# Tuning a minibinder against a PadR-family protein

An arginine on one of the target's strands faces three charged binder side chains: an aspartate, a glutamate and a lysine. The target is the transcription regulator PadR N-terminal domain-containing protein from Lichenibacterium, and its partner is a 66-residue, two-helix minibinder.

Target sequence: MISSGDLSILRWLVRRESASASAIGAACAMSPGEVRSRLAAMENQRAIASRLDKSVTPPRRVYLLTAEGRRSVGFDAVSLRNG

Starting binder: MTEAEAARRAAVERLVREEKTAIGDAVDTILERNPGLSSAEVDRLEELGKRAKRRVARRLRRELLQ

Folding the sequences together gives this model.
Amino acid sequence: MISSGDLSILRWLVRRESASASAIGAACAMSPGEVRSRLAAMENQRAIASRLDKSVTPPRRVYLLTAEGRRSVGFDAVSLRNG
Amino acid sequence: MTEAEAARRAAVERLVREEKTAIGDAVDTILERNPGLSSAEVDRLEELGKRAKRRVARRLRRELLQ
């Protein structure tokens, strides 16, 4: 079962190619510690992945949905009808 | 018995997550301290970090779940 906090992150990422942890925290109203903990768990579970955004200096770590993460959001989004 | 096995697996996966996080933090720290790295050097560092994460996960799972 995906927690509501994790689902909030996944749903926000659905509309984006990728995002930094700070952008996710601001969008989801989460402290830096909370967002880092959730991202680490979801990355270990393969719902998200990370890569380096080299368009900035120094390169910035950004997070994106995997196929598994997209399926999780798609299922919950259909159930909630854009709720 | 099944509950004990599940608890052991959960504990090992927690350790794997913690070790992967530590490796990622080290890579990020190196990037922050060395903004002049070339694109190739950044790629090499990221790949080394990914390999280290896979190795530590494989080792922990092998040693603590077998």

Every structure and change in binding here is computed, not measured. Each variant is compared with the template, the best design so far, and replacements are always in the binder. Both chains happen to have an R61.

## T21Q

Binder T21, on helix 1, grazes target R36 and A40. Might T21Q make this a weaker binder?

Prediction: Yes, much weaker. No reliable binding pose emerges, so contacts cannot explain why.

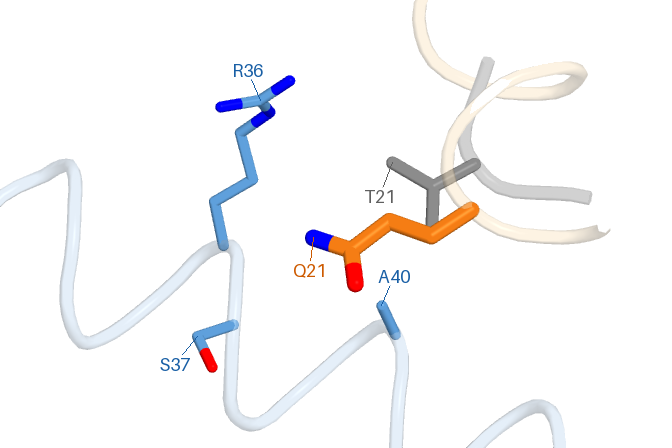
T21Q near target R36, S37 and A40, with the old side chain gray, the new one orange and target residues blue. Each close-up shows one of several predicted models, with close polar atoms joined by dashes; only those that persist from model to model count as bonds in the text.

## V42D

Binder V42, on helix 2, rests against target loop residues K54 and P59. Does V42D compromise binding?

Prediction: Yes, severely. The pose is uncertain, but burying a charge in a nonpolar contact is probably costly.

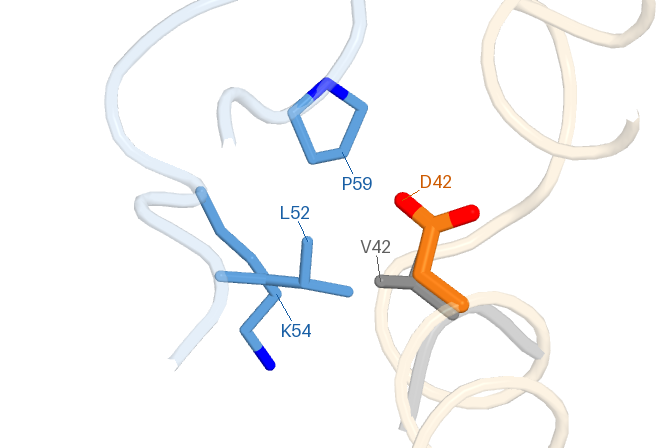
V42D overlaid on the template's pose, with target L52, K54 and P59.

## V16I/D25F

On helix 1, V16 brushes target N44 and D25 forms a salt bridge with target R36. Would V16I/D25F bind more strongly or more weakly?

Prediction: Far more weakly, with no dependable pose. Losing the bridge may matter, though neither replacement is isolated.

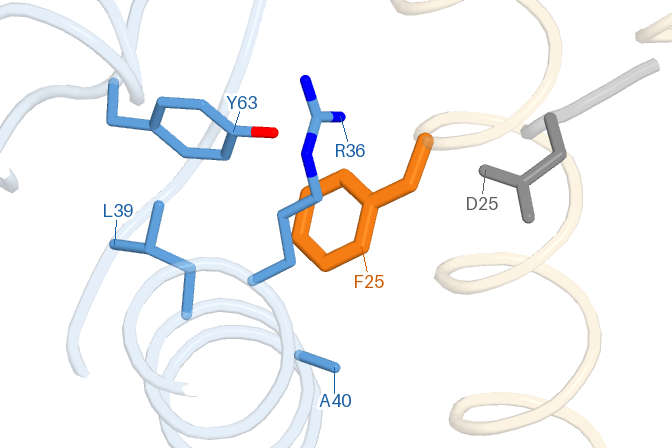
D25F with target R36, L39, A40 and Y63.

## E13S/E46I

Binder E13, on helix 1, skims target N44. E46, on helix 2, lies against target L52 and pairs with target R61. Does E13S/E46I weaken binding?

Prediction: Yes, greatly. The binder's placement is unresolved. Isoleucine cannot form a salt bridge, but E13S could also contribute.

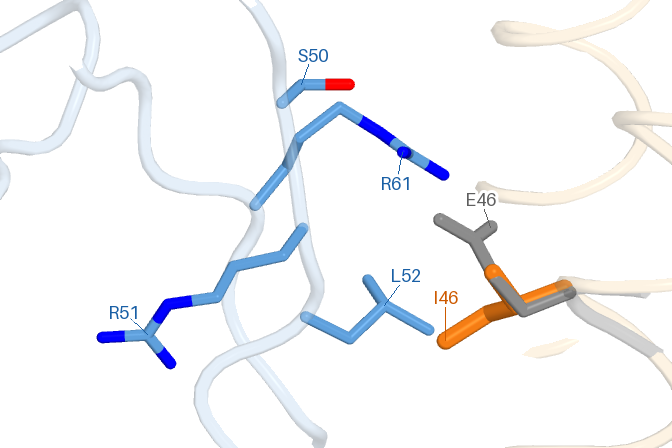
E46I overlaid on the template's pose, with target S50, R51, L52 and R61.

## K20N

Binder K20, on helix 1, hydrogen-bonds to target N44. Might K20N give a weaker binder?

Prediction: Yes, weaker, with an uncertain pose. Asparagine may be too short to reach lysine's partner.

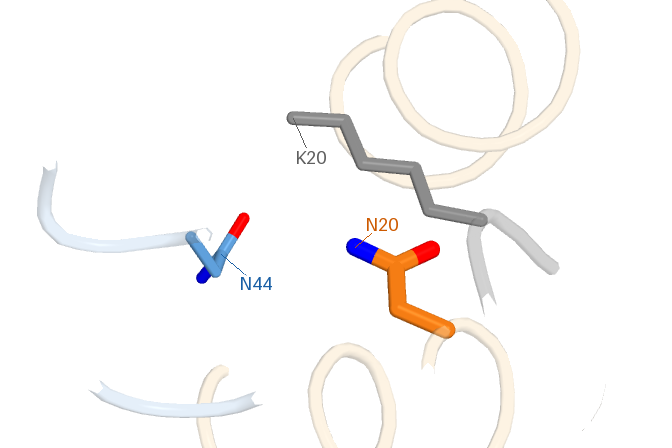
K20N beside target N44.

## E46R

Binder E46 touches target L52 and offers its negative charge to target R61. Is binding compromised by E46R?

Prediction: Yes, badly. No convincing complex forms, plausibly because attraction to target R61 becomes repulsion.

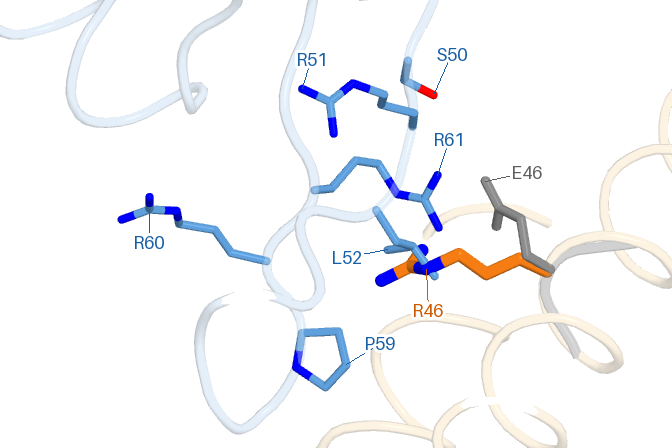
E46R overlaid on the template's pose, with target S50, R51, L52, P59, R60 and R61.

## R17A

Binder R17, on helix 1, leans on A40 and A41 of a target helix. With R17A, is binding stronger or weaker?

Prediction: Much stronger, and this becomes the template. A17 nestles against target A40 and N44, while binder E13 gains a backbone hydrogen bond to N44. The small side chain probably lets the helices fit more closely.

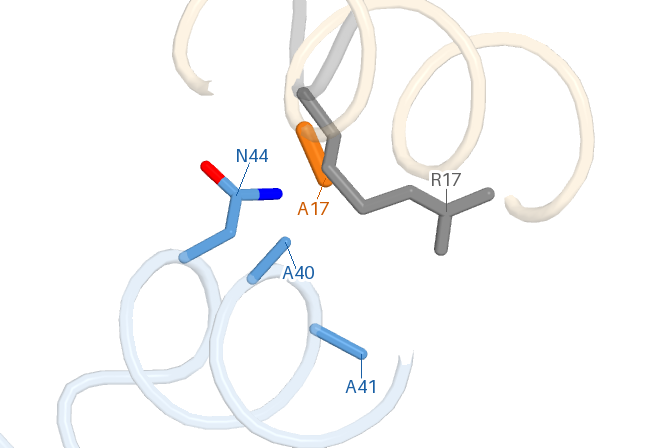
R17A with target A40, A41 and N44.

## V27D/R61D

On helix 1, V27 lightly contacts target R61. The binder's own R61, on helix 2, hydrogen-bonds to target N44. Does V27D/R61D weaken binding?

Prediction: Yes, sharply, leaving no trustworthy pose. Aspartate may fall short of target N44, though either replacement could be responsible.

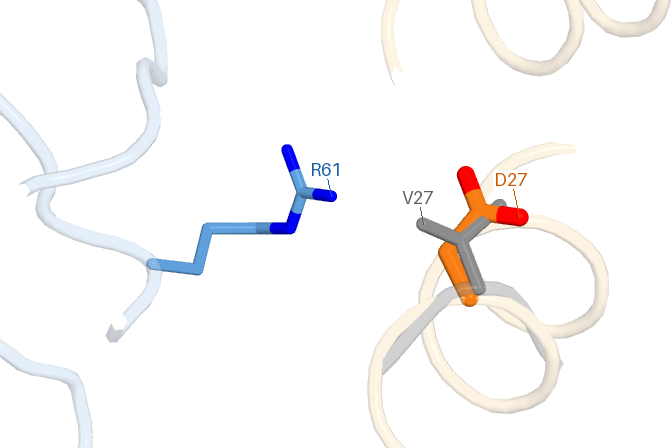
V27D overlaid on the template's pose, with target R61.

## R61A

Here binder R61, a hydrogen-bond partner of target N44, changes alone. Might R61A make the binder weaker?

Prediction: Yes, far weaker. A61 makes no lasting target contact, binder E13 loses its hydrogen bonds to target N44, and binder A17 leaves target A40. The arginine seems to brace this whole patch.

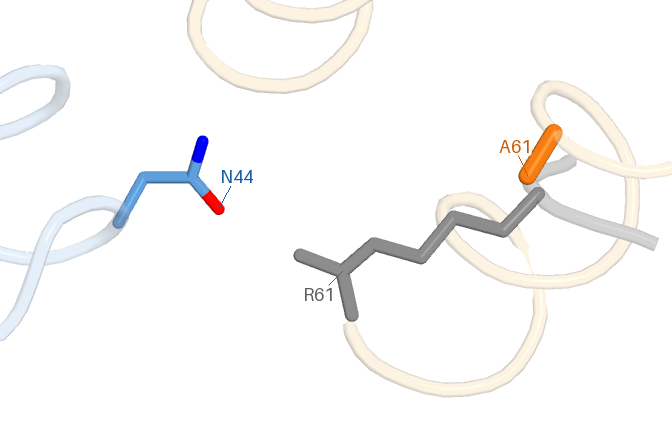
Binder R61A beside target N44.

## D25Y

Binder D25 pairs with target R36. Does D25Y compromise binding?

Prediction: Yes, binding is compromised. Y25 finds no steady partner on the target, suggesting that an aromatic ring cannot substitute for the charge.

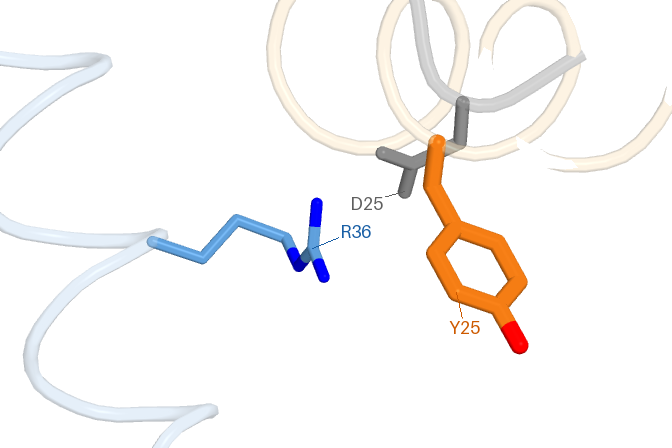
D25Y beside target R36.

## L31V/S39P

L31, on binder helix 1, sits against target L52, and S39, on helix 2, hydrogen-bonds to target K54. Would L31V/S39P be a stronger or weaker binder?

Prediction: Stronger, and both replacements join the template. V31 meets target P59, P39 only grazes target K54, and binder V42 adds contact with target L52. Repacking may outweigh the lost hydrogen bond, and proline often suits a helix start, but the effects cannot be separated.

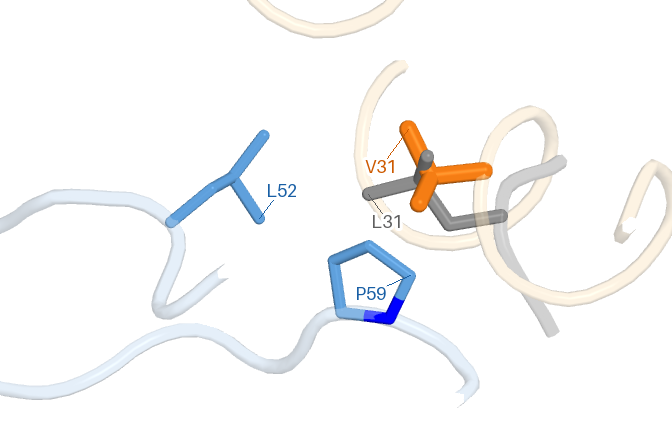
L31V with target L52 and P59.

## V16Y/E46Q

Binder V16 brushes target N44, while binder E46 contacts target L52 and bridges to target R61. Does V16Y/E46Q make binding weaker?

Prediction: Yes, much weaker, with no settled pose. Glutamine keeps glutamate's shape without its charge, a likely cost, although tyrosine's bulk may also interfere.

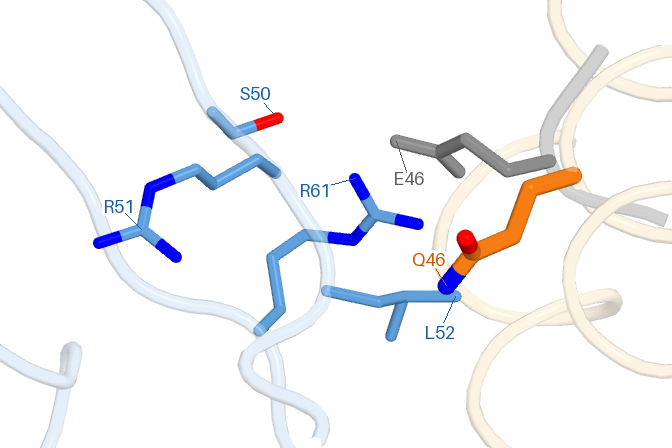
E46Q overlaid on the template's pose, with target S50, R51, L52 and R61.

## D25A/R61N

Binder D25 bridges to target R36, and binder R61 hydrogen-bonds to target N44. Might D25A/R61N weaken binding?

Prediction: Yes, greatly. Neither new residue holds a target contact, and binder E13 loses a hydrogen bond to target N44. Both shortened side chains probably contribute.

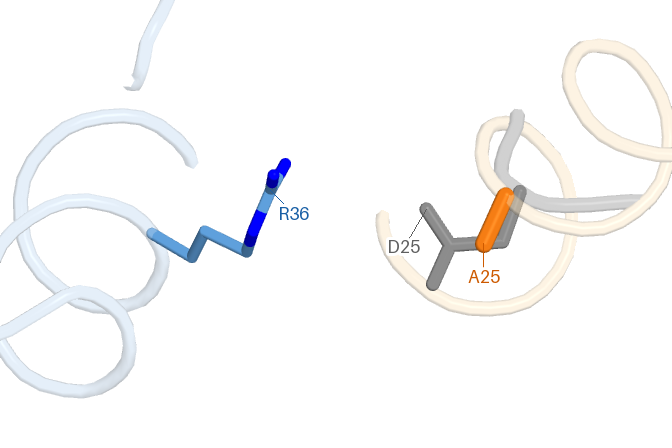
D25A beside target R36.

## T21Q on the current template

Binder T21 still only skims target R36 and A40. Does T21Q compromise binding here?

Prediction: No, it strengthens it, and the template takes Q21. Glutamine lies along target R36 and A40 and hydrogen-bonds to the R36 backbone. This replacement fares very poorly in the starting binder, perhaps because binder R17, one turn away, crowds it, although positions 31 and 39 also differ.

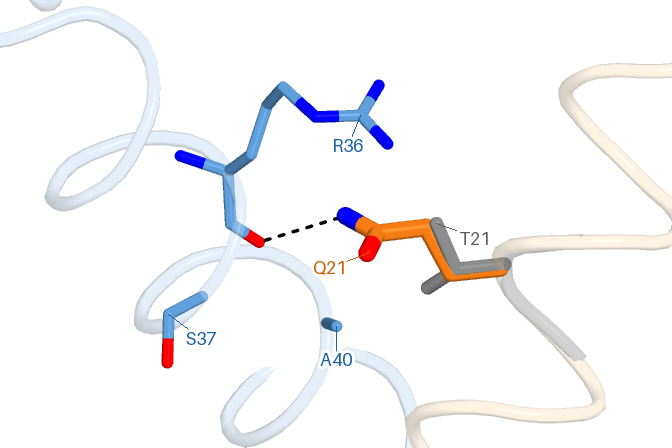
T21Q with target R36, S37 and A40.

## V16M/A17R

Binder V16 grazes target N44, and binder A17 fits against target A40 and N44. Would V16M/A17R strengthen or weaken binding?

Prediction: Weaken it severely, leaving the pose in doubt. That fits the earlier preference for alanine over arginine, though V16M's share is unknown.

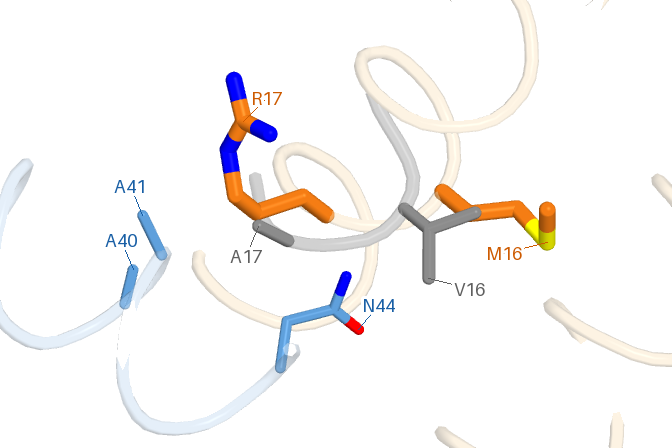
A17R and V16M with target A40, A41 and N44.

## K20M

Binder K20 donates a hydrogen bond to target N44. Does K20M make a weaker binder?

Prediction: Yes, far weaker. M20 hardly reaches target N44, and binder A17 loses contact with it, although binder K53 gains a salt bridge to target E43. Alongside K20N, this suggests the position needs both length and a polar tip.

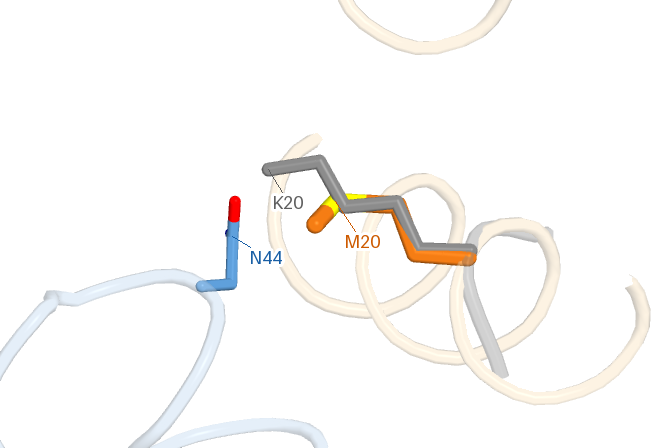
K20M beside target N44.

## A4E/A17V

On helix 1, A4 has no stable target contact, while A17 touches target A40 and N44. Might A4E/A17V bind more weakly?

Prediction: Yes, more weakly. V17 contacts target A40, A41 and N44, but N44 loses its backbone hydrogen bond with binder E13 and its bond with binder R61. Valine may wedge the helices apart, though an effect of A4E cannot be excluded.

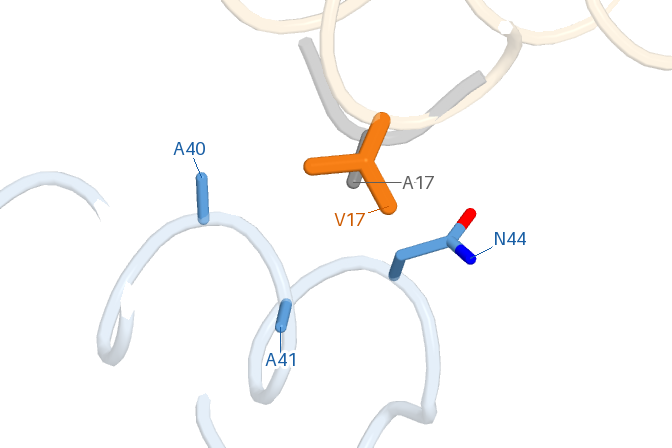
A17V with target A40, A41 and N44.

## P39Q/D43W

On helix 2, P39 brushes target K54 and D43 forms a salt bridge with it. Is binding compromised by P39Q/D43W?

Prediction: Yes, heavily. The binder cannot be placed reliably. Trading the bridge for a bulky ring is a plausible cause, but losing proline may matter too.

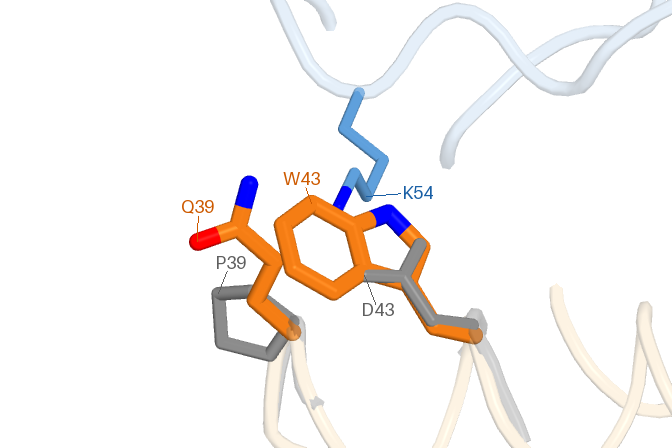
D43W and P39Q overlaid on the template's pose, with target K54.

## R17A/T21Q/L31V/S39P

The best design overall carries these four replacements. Its interface is modelled with confidence, and it is predicted to bind far better than the start.

Final binder: MTEAEAARRAAVERLVAEEKQAIGDAVDTIVERNPGLSPAEVDRLEELGKRAKRRVARRLRRELLQ

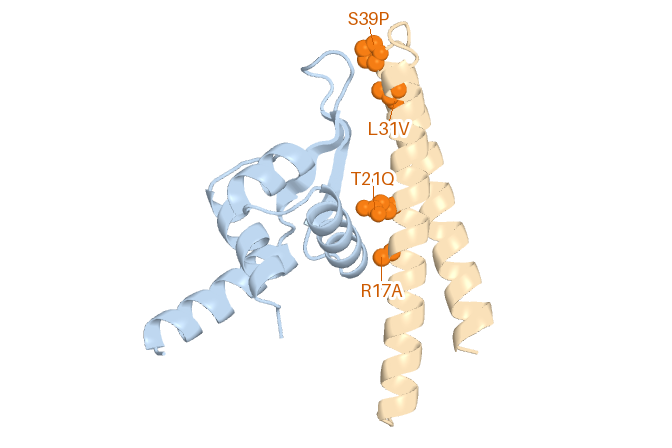
The final complex, with the target pale blue, the binder pale orange and side chains that differ from the start as orange spheres.

## What this target wants

Along the target helix, the predictions favor a close fit. Alanine at binder position 17 sits against target A40, while binder E13, K20 and R61 hydrogen-bond to target N44. Glutamine at 21 helps in the template that already carries A17, V31 and P39.

Elsewhere, they favor acids facing the target's positive charges: binder D25 for target R36, D43 for target K54, and D28 and E46 for target R61. Single replacements support D25 and E46, whereas D43 changes only in a pair and D28 is untested. Nonpolar binder V31 and V42 cover the patch around target L52 and P59.

The predictions argue against bulk at binder position 17, a negative charge at 42, losing the acids at 25 or 46, and giving up the long hydrogen-bond donors at 20 or 61.